The target was a DUF4259 domain-containing protein from Bacteroidota.

Target sequence: MGTWGTAIKDNDTFADIYSEFFEHYDKGASPQEISKKLFEDNKELINKSDDSSNFWFAIALAQWETKSLDNKVFSIVENIILTEKDLQSWRELGADEDDIKKRKTVLEKFLAKLKTKKAKAKPRKKAKNIKPIFETGDCICFKLKNGNYGGALVLSTNLDPKFGLNLIASTTINQTTKPTINDFKNADVLICSFANWKNNPKITWYFPPLPKNNPPSFEVIGKIEIEINYESKETRSNVYKFHPSFSGGWDQIIEAVNMQIEHEKANSLPKNRLKISQVTKKRKWWNIS

Starting minibinder sequence: SMTREEKIEELEWFMKNLEIATEYLKFLSKKIKEGEKPKYYRIWHGDYKFVARYILERITKLYRKLGMDEEAREISKYVKEEVLPL

This is the structural model for those sequences.
Amino acid sequence: MGTWGTAIKDNDTFADIYSEFFEHYDKGASPQEISKKLFEDNKELINKSDDSSNFWFAIALAQWETKSLDNKVFSIVENIILTEKDLQSWRELGADEDDIKKRKTVLEKFLAKLKTKKAKAKPRKKAKNIKPIFETGDCICFKLKNGNYGGALVLSTNLDPKFGLNLIASTTINQTTKPTINDFKNADVLICSFANWKNNPKITWYFPPLPKNNPPSFEVIGKIEIEINYESKETRSNVYKFHPSFSGGWDQIIEAVNMQIEHEKANSLPKNRLKISQVTKKRKWWNIS
Amino acid sequence: SMTREEKIEELEWFMKNLEIATEYLKFLSKKIKEGEKPKYYRIWHGDYKFVARYILERITKLYRKLGMDEEAREISKYVKEEVLPL
Repeated sequence: MGTWGTAIKDNDTFADIYSEFFEHYDKGASPQEISKKLFEDNKELINKSDDSSNFWFAIALAQWETKSLDNKVFSIVENIILTEKDLQSWRELGADEDDIKKRKTVLEKFLAKLKTKKAKAKPRKKAKNIKPIFETGDCICFKLKNGNYGGALVLSTNLDPKFGLNLIASTTINQTTKPTINDFKNADVLICSFANWKNNPKITWYFPPLPKNNPPSFEVIGKIEIEINYESKETRSNVYKFHPSFSGGWDQIIEAVNMQIEHEKANSLPKNRLKISQVTKKRKWWNIS
Repeated sequence: SMTREEKIEELEWFMKNLEIATEYLKFLSKKIKEGEKPKYYRIWHGDYKFVARYILERITKLYRKLGMDEEAREISKYVKEEVLPL
């Protein structure tokens, strides 16, 4: 299940375990530490799944490639291959004889590979982090379809460093003059009631534009301090409370405002209101009433 | 390490976001078929497929850490067959 070929790597379980091993390896963890963590985190897969063979194949290959193949892991994999346990799982899942024959050859070659010495450990790769386009607190100004100025506020940047995400709240700013910092401080968060938004605040994690996409023209006019930490597990309830979404379309920062303005010409204003101060400032426990 | 309860809360958050991305893909597919603003909507359409793949990766890792391998396979099948073709 989650299999697309007969090669050792052609399944979801192998790919996930192998990738997680090298994520930790590339950050400097030892193969022994990584293996221990993976055993602890995947006990159900190891003990109860018909995919358990693919777990062991992934660990064994990753250990071999890092010159750390453990004798116990090797013995487990050797037993799986020699007793045909993996092939039996394939038969039980409905594989035809042609696939079984190909898989058997793959496993025999894999076992032979594991018996050889790796000359040099696979080098650790440095993670390629993507720098977020904006910084936390940035007040972003842009032109609306009607020719007025709109604005959005960057609440956070550090959800997933590999992807360079920005958490951005669109505002209700819609004015003929370029907004000031005070205009942002006093603004409301845009509440979207068109399409499938159901009166939710437009607070969204944006991936940076893909290379072939032209990003909208934005101007950063200043910063506001963001007291709320939107990325820590201790503040997860704040994230959930506002129901932030994900988007790959940076033009949505502007277009959500344009669409809501147009929607409001023929429809009631949203009943709920959320001020920018409510998404930027911490509430102190002694001020709660 | 996250507790089981924390993993479930994060899983629910990603599942809700998969639903949101799917609704956007349905909307964009309809607009592209109607021919209105096709270049603009085609760009967003590609971007939301990337979002759906990102969310699927997060969901399947969480399900597997929770010992819910069948659920991971089911959501992967659903996304690949019902969401990404939109």

All structures and effects on binding were computed predictions, not measurements.

## Candidate 1: E23L/Y54R

Introduced into the starting binder, the first baseline, E23L/Y54R lowered predicted affinity. In helix 2, binder Y54 had hydrogen-bonded to target D160 and packed against F163, F207 and F246. Arginine kept only the F163 and F207 contacts, while binder L23 in helix 1 scarcely reached target N196, against which glutamate had rested. The pose also shifted, and neither mutation could be blamed alone.

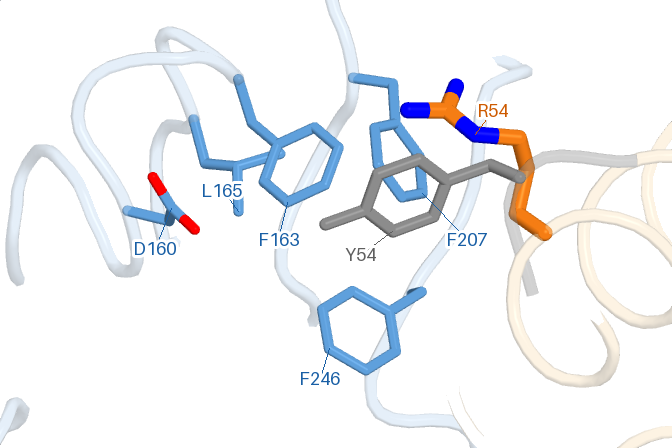
Y54R, with the old side chain in gray, the new in orange and target D160, F163, F207 and F246 in blue. Each close-up shows one of several predicted models, with close polar atoms joined by dashes; only those that persist from model to model count as bonds in the text.

## Candidate 2: Y40N/Y48S

For Y40N/Y48S, the prediction was little change in affinity. In helix 2, binder Y40 had lain against target D251 and E255, and binder Y48 had hydrogen-bonded to target S247 and Q252. Neither smaller replacement held a contact. Gains elsewhere, including a salt bridge from binder R64 to target D12, may have compensated.

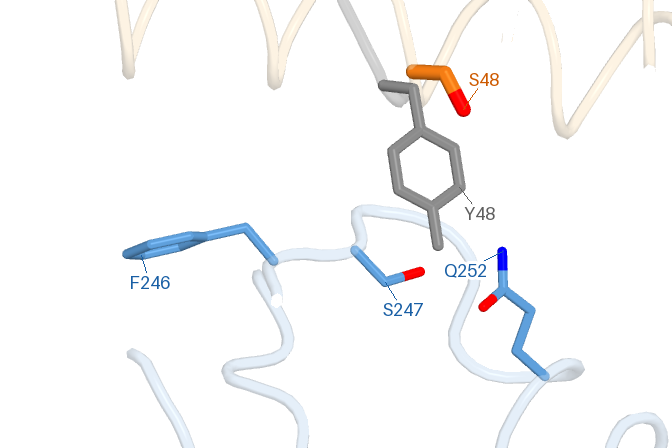
Y48S beside target F246, S247 and Q252.

## Candidate 3: I55L

With I55L, modelled binding stayed about where it was. Both isomers packed against target F246 from helix 2, suggesting that this hydrophobic contact tolerated different branching.

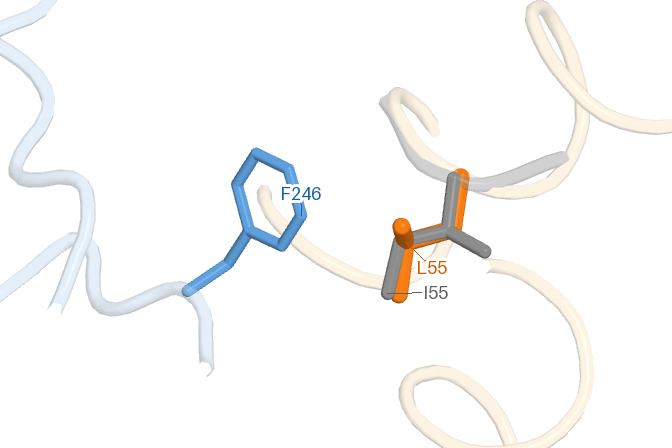
I55L beside target F246, with the old binder overlaid on the new pose.

## Candidate 4: N17E/I55L

N17E/I55L was predicted to disfavor complex formation. In helix 1, binder N17 had hydrogen-bonded to the backbone of target P244 and F246. Glutamate, which is longer and lacks an amide donor, kept only packing against F246, a residue that binder L55 also touched. Because I55L alone was neutral, N17E was the likelier cause.

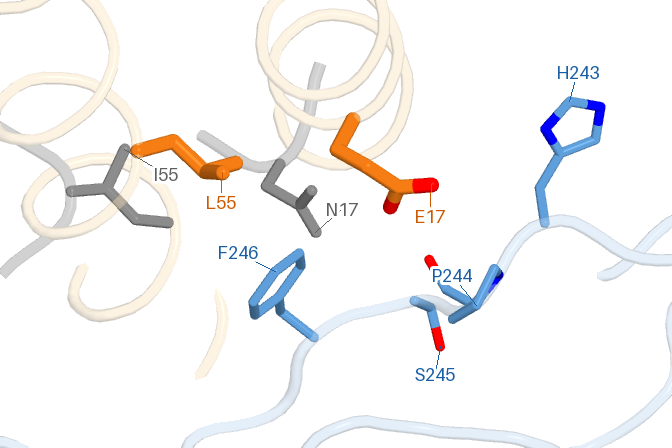
N17E/I55L beside target H243, P244, S245 and F246.

## Candidate 5: W44Y

Compared with the baseline, the binder carrying W44Y showed a probable loss of predicted affinity. Tyrosine preserved this helix 2 position's hydrogen bond to target D251 and reached G249, but gave up packing against Q252 and E255. Nearby binder Y40 also lost contacts, so the larger tryptophan ring may have supported this patch better.

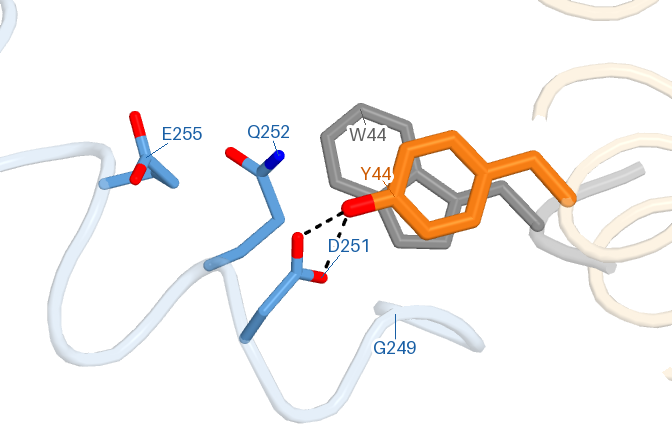
W44Y beside target G249, D251, Q252 and E255.

## Candidate 6: R58K/D69T

Within the binder, R58K/D69T increased predicted affinity, and both mutations entered the baseline. Lysine retained arginine's salt bridge from helix 2 to target D160. In helix 3, binder D69 had grazed target L45 and S49, whereas threonine grazed S49 and D51. Removing a negative charge near target D51 may have helped, as may a new salt bridge from binder R64 to target D12, but neither mutation was tested alone.

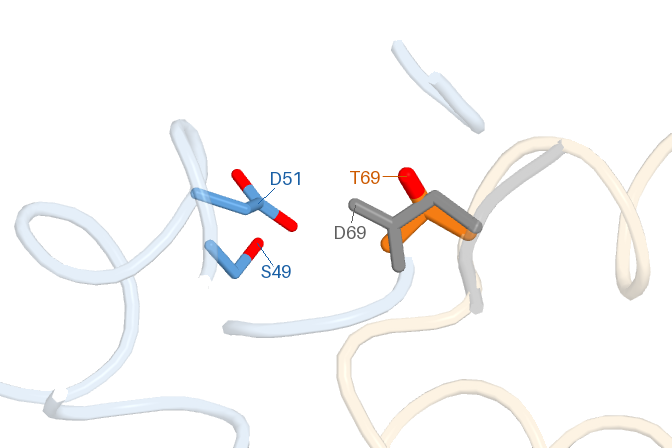
D69T beside target S49 and D51, with the old binder overlaid on the new pose.

## Candidate 7: W13Y/N17I

Introducing W13Y/N17I into helix 1 compromised computed affinity. Binder position 13 exchanged target W205 for Y240 and gained a hydrogen bond to the P244 backbone. Binder I17 packed against target H243 and S245, but its nonpolar side chain could not replace asparagine's hydrogen bonds to the target backbone, plausibly contributing to the loss.

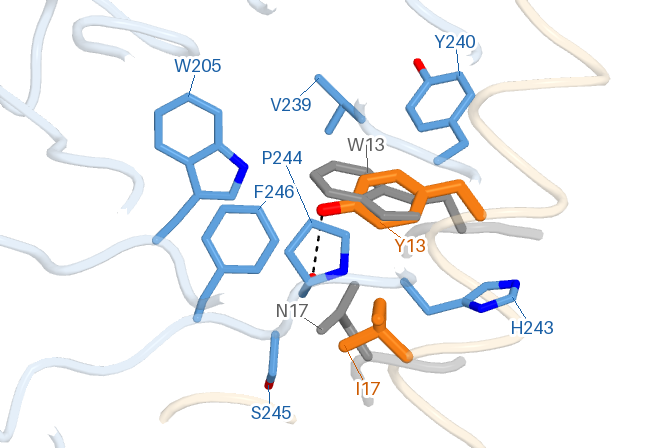
W13Y/N17I beside target W205, Y240 and H243 through F246.

## Candidate 8: S1K/R64W

For S1K/R64W, the prediction pointed to an affinity loss. Binder position 1 made only glancing contacts before and after. In helix 2, binder R64 had formed salt bridges with target D12 and D16, whereas tryptophan found no stable partner and the pose moved. Lost charge pairing was a reasonable explanation, although R64W was not isolated.

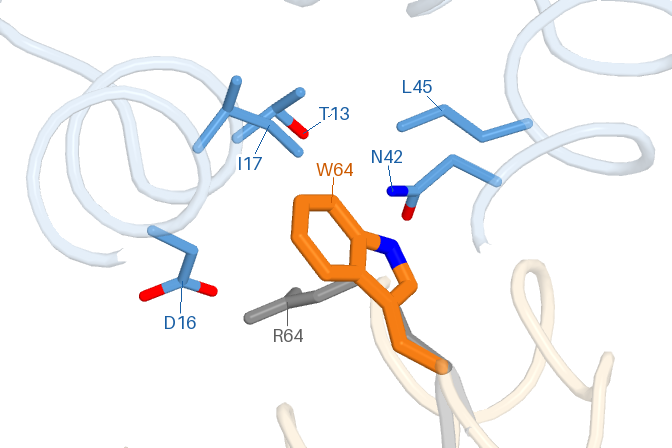
R64W beside target T13, D16 and L45, with the old binder overlaid on the new pose.

## Candidate 9: N17Q

With N17Q, predicted binding held roughly steady. The longer amide still touched target F246 but no longer bonded to the backbone of P244 or F246. Those hydrogen bonds therefore appeared dispensable, and their loss alone was unlikely to explain candidates 4 and 7.

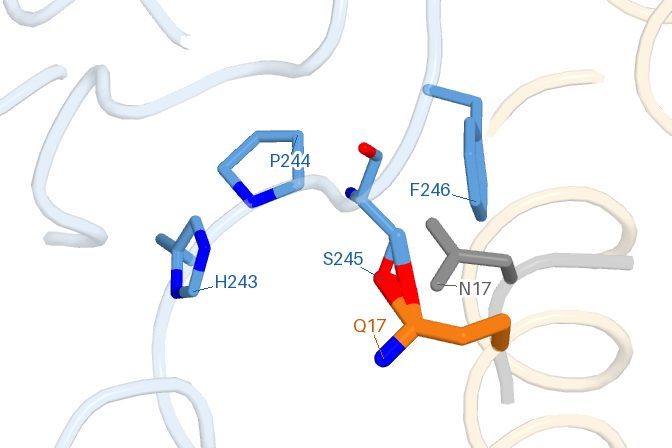
N17Q beside target H243, P244, S245 and F246.

## Candidate 10: N17D

N17D was predicted to favor complex formation and joined the baseline. Aspartate traded asparagine's bonds to the target backbone for a hydrogen bond and packing with target H243, while staying against F246. Since glutamine was neutral and the glutamate and isoleucine candidates fared worse, the benefit seemed to require a carboxylate on a short side chain, suitably placed for the histidine.

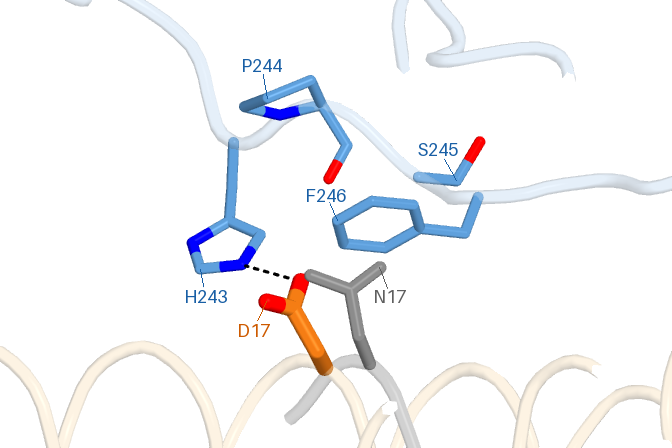
N17D beside target H243, P244, S245 and F246.

## Candidate 11: Y54K

Relative to the baseline, the binder carrying Y54K showed a large loss of predicted affinity. Lysine kept neither tyrosine's hydrogen bond to target D160 nor its packing against F163, F207 and F246. A flexible, charged chain was apparently a poor substitute for a ring in this aromatic cluster, even with an acid nearby.

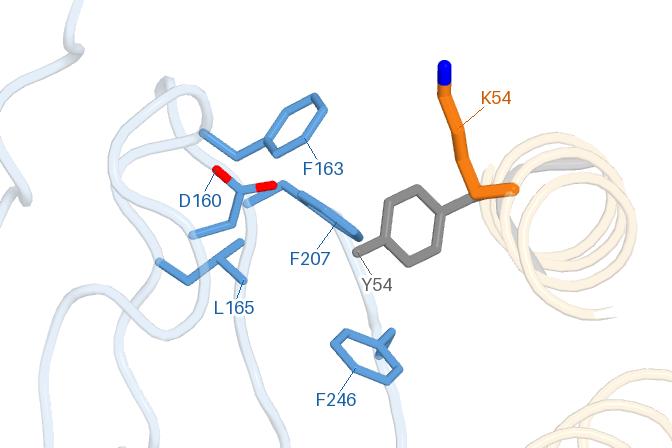
Y54K beside target D160, F163, F207 and F246.

## Candidate 12: E9Y/Y54H

The E9Y/Y54H change sharply decreased modelled affinity. In helix 1, binder position 9 moved from target T235 to R236 and S237, hydrogen-bonding to the latter's backbone. Binder H54 retained target F163 and F207 but lost D160 and F246. E9Y may have contributed, but every replacement of Y54 shared these losses, suggesting that tyrosine's reach and hydroxyl mattered.

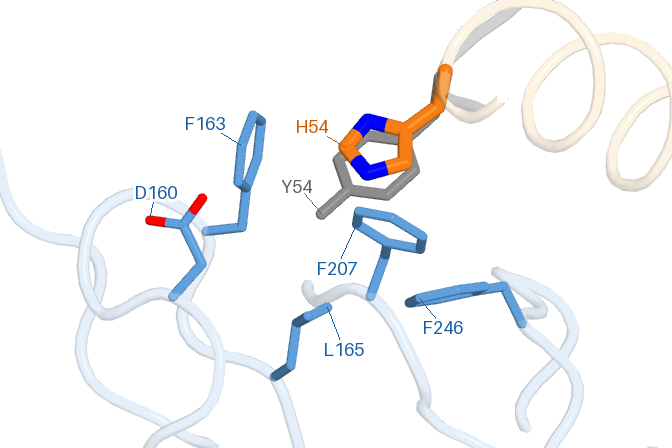
Y54H beside target D160, F163, F207 and F246.

## Candidate 13: E9S/E23D

Introduced into helix 1, E9S/E23D roughly conserved predicted affinity. Binder S9 gave up the contact with target T235, while binder D23 traded a marginal contact with target N196 for a salt bridge to K198. The effects may have been small or may have cancelled.

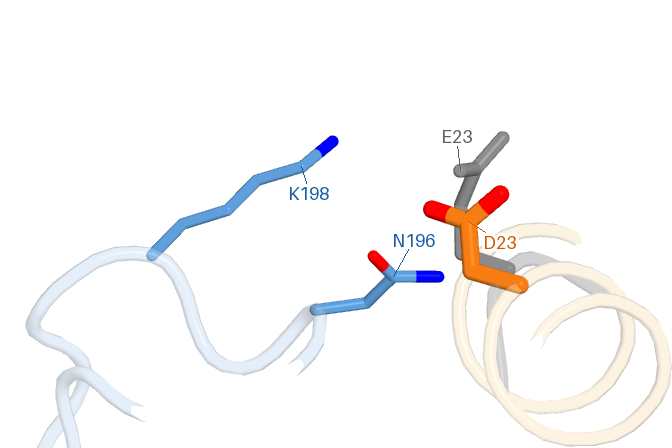
E23D beside target N196 and K198.

## Candidate 14: Y24H/P38N

For Y24H/P38N, the prediction was an affinity gain, and the pair was carried into the baseline. In helix 1, histidine preserved tyrosine's packing against target W197 and added a hydrogen bond to N196. Binder loop residue N38 only brushed target M259, where proline had made no lasting contact. Nearby, binder Y40 gained a hydrogen bond to target E255, and binder W44 reached target W197. Either the histidine's bond or a loop freed of proline could have been responsible.

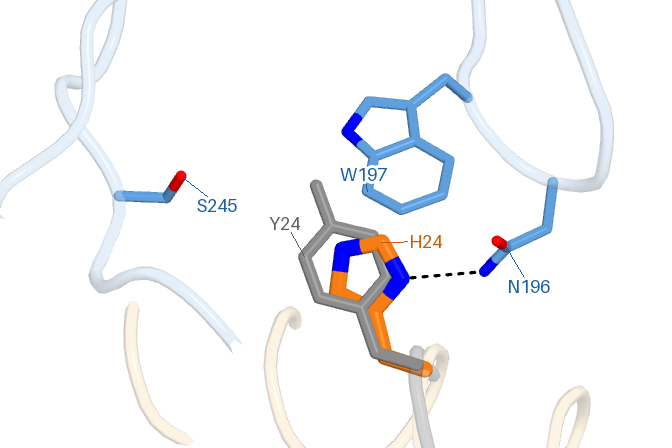
Y24H beside target N196, W197 and S245.

## Candidate 15: V51Y/K77V

With V51Y/K77V, computed binding weakened. Binder position 77 in helix 3 engaged the target in neither form. In helix 2, binder V51 had touched target F246, and tyrosine added F207, G248 and a hydrogen bond to the S247 backbone. However, binder F14 lost target F246 and binder D47 lost target G249, so the bulky ring may have crowded its neighbors.

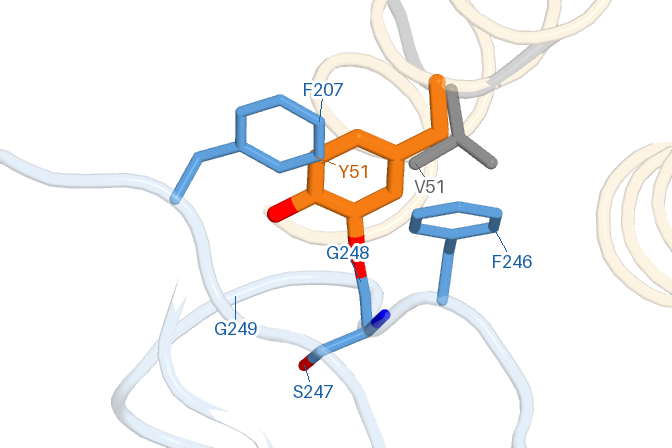
V51Y beside target F207, F246, S247 and G248.

## Candidate 16: K65D

K65D was predicted to leave complex formation largely unaffected. This charge reversal in helix 2 removed a salt bridge to target E20 and a backbone hydrogen bond with target L45. The pose shifted and binder E9 engaged target T235 and S237, but the contacts did not clearly explain the tolerance.

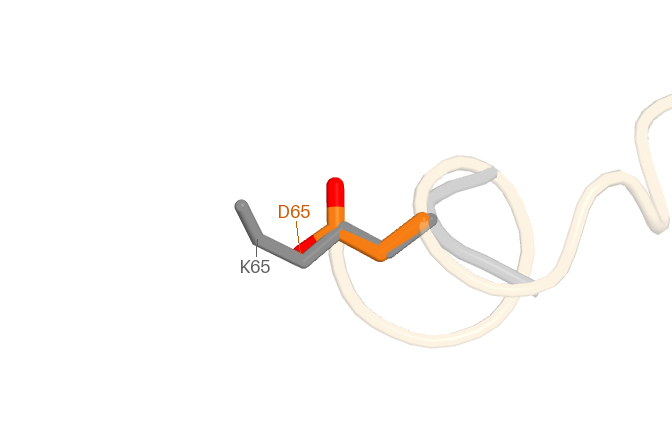
K65D, with the old binder overlaid on the new pose and no target residue near enough to draw.

## Candidate 17: K7N/I20V

Against the baseline, the binder carrying K7N/I20V showed essentially no change in predicted affinity. Binder K7 had formed a salt bridge with target E44 and bonded to the D41 backbone, while binder I20 had leaned on target H243. Neither shorter replacement kept these helix 1 contacts, suggesting that they contributed little.

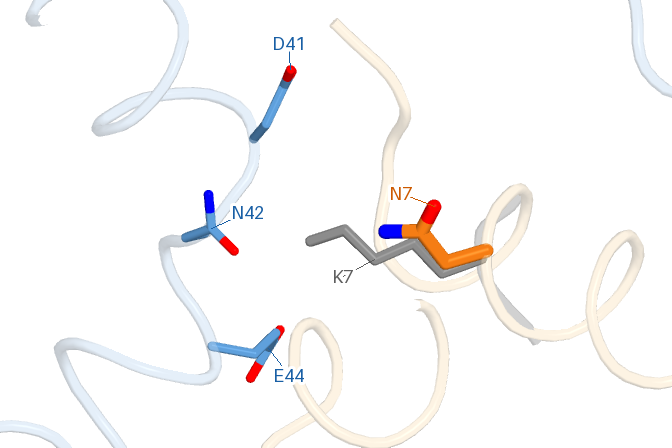
K7N beside target D41, N42 and E44.

## Final design

The best design was candidate 14, which carried N17D/Y24H/P38N/R58K/D69T and ranked far above the start in predicted binding.

Final sequence: SMTREEKIEELEWFMKDLEIATEHLKFLSKKIKEGEKNKYYRIWHGDYKFVARYILEKITKLYRKLGMTEEAREISKYVKEEVLPL

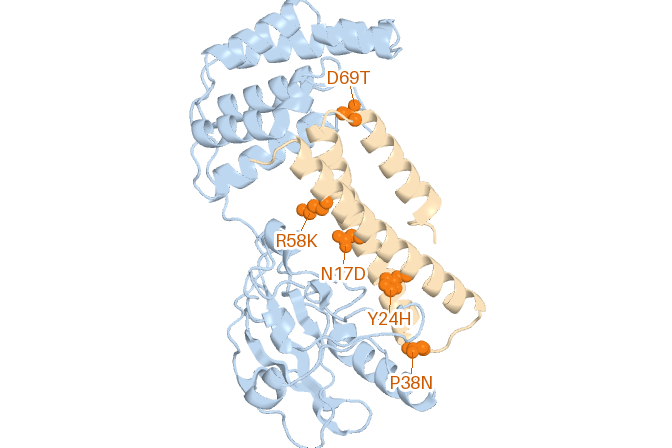
The final complex, with the target in pale blue, the binder in pale orange and side chains that differ from the start as orange spheres.

The predictions favored a binder built around Y54, with its ring against target F163, F207 and F246 and its hydroxyl at D160. Binder F14, a compact V51 and isoleucine or leucine at 55 completed the hydrophobic packing around target F246. Tryptophan was probably preferable at binder position 44, beside target D251 and Q252.

Among polar contacts, the predictions favored aspartate at binder position 17, facing target H243. Paired mutations gave less direct support for binder H24 at target N196 and W197, binder K58 at target D160, binder R64 at target D12 and D16, and binder N38 and T69 at the edges. The changes to avoid were, most clearly, replacing binder Y54 and, less certainly, placing glutamate or isoleucine at 17, a bulky ring at 51 or tryptophan at 64.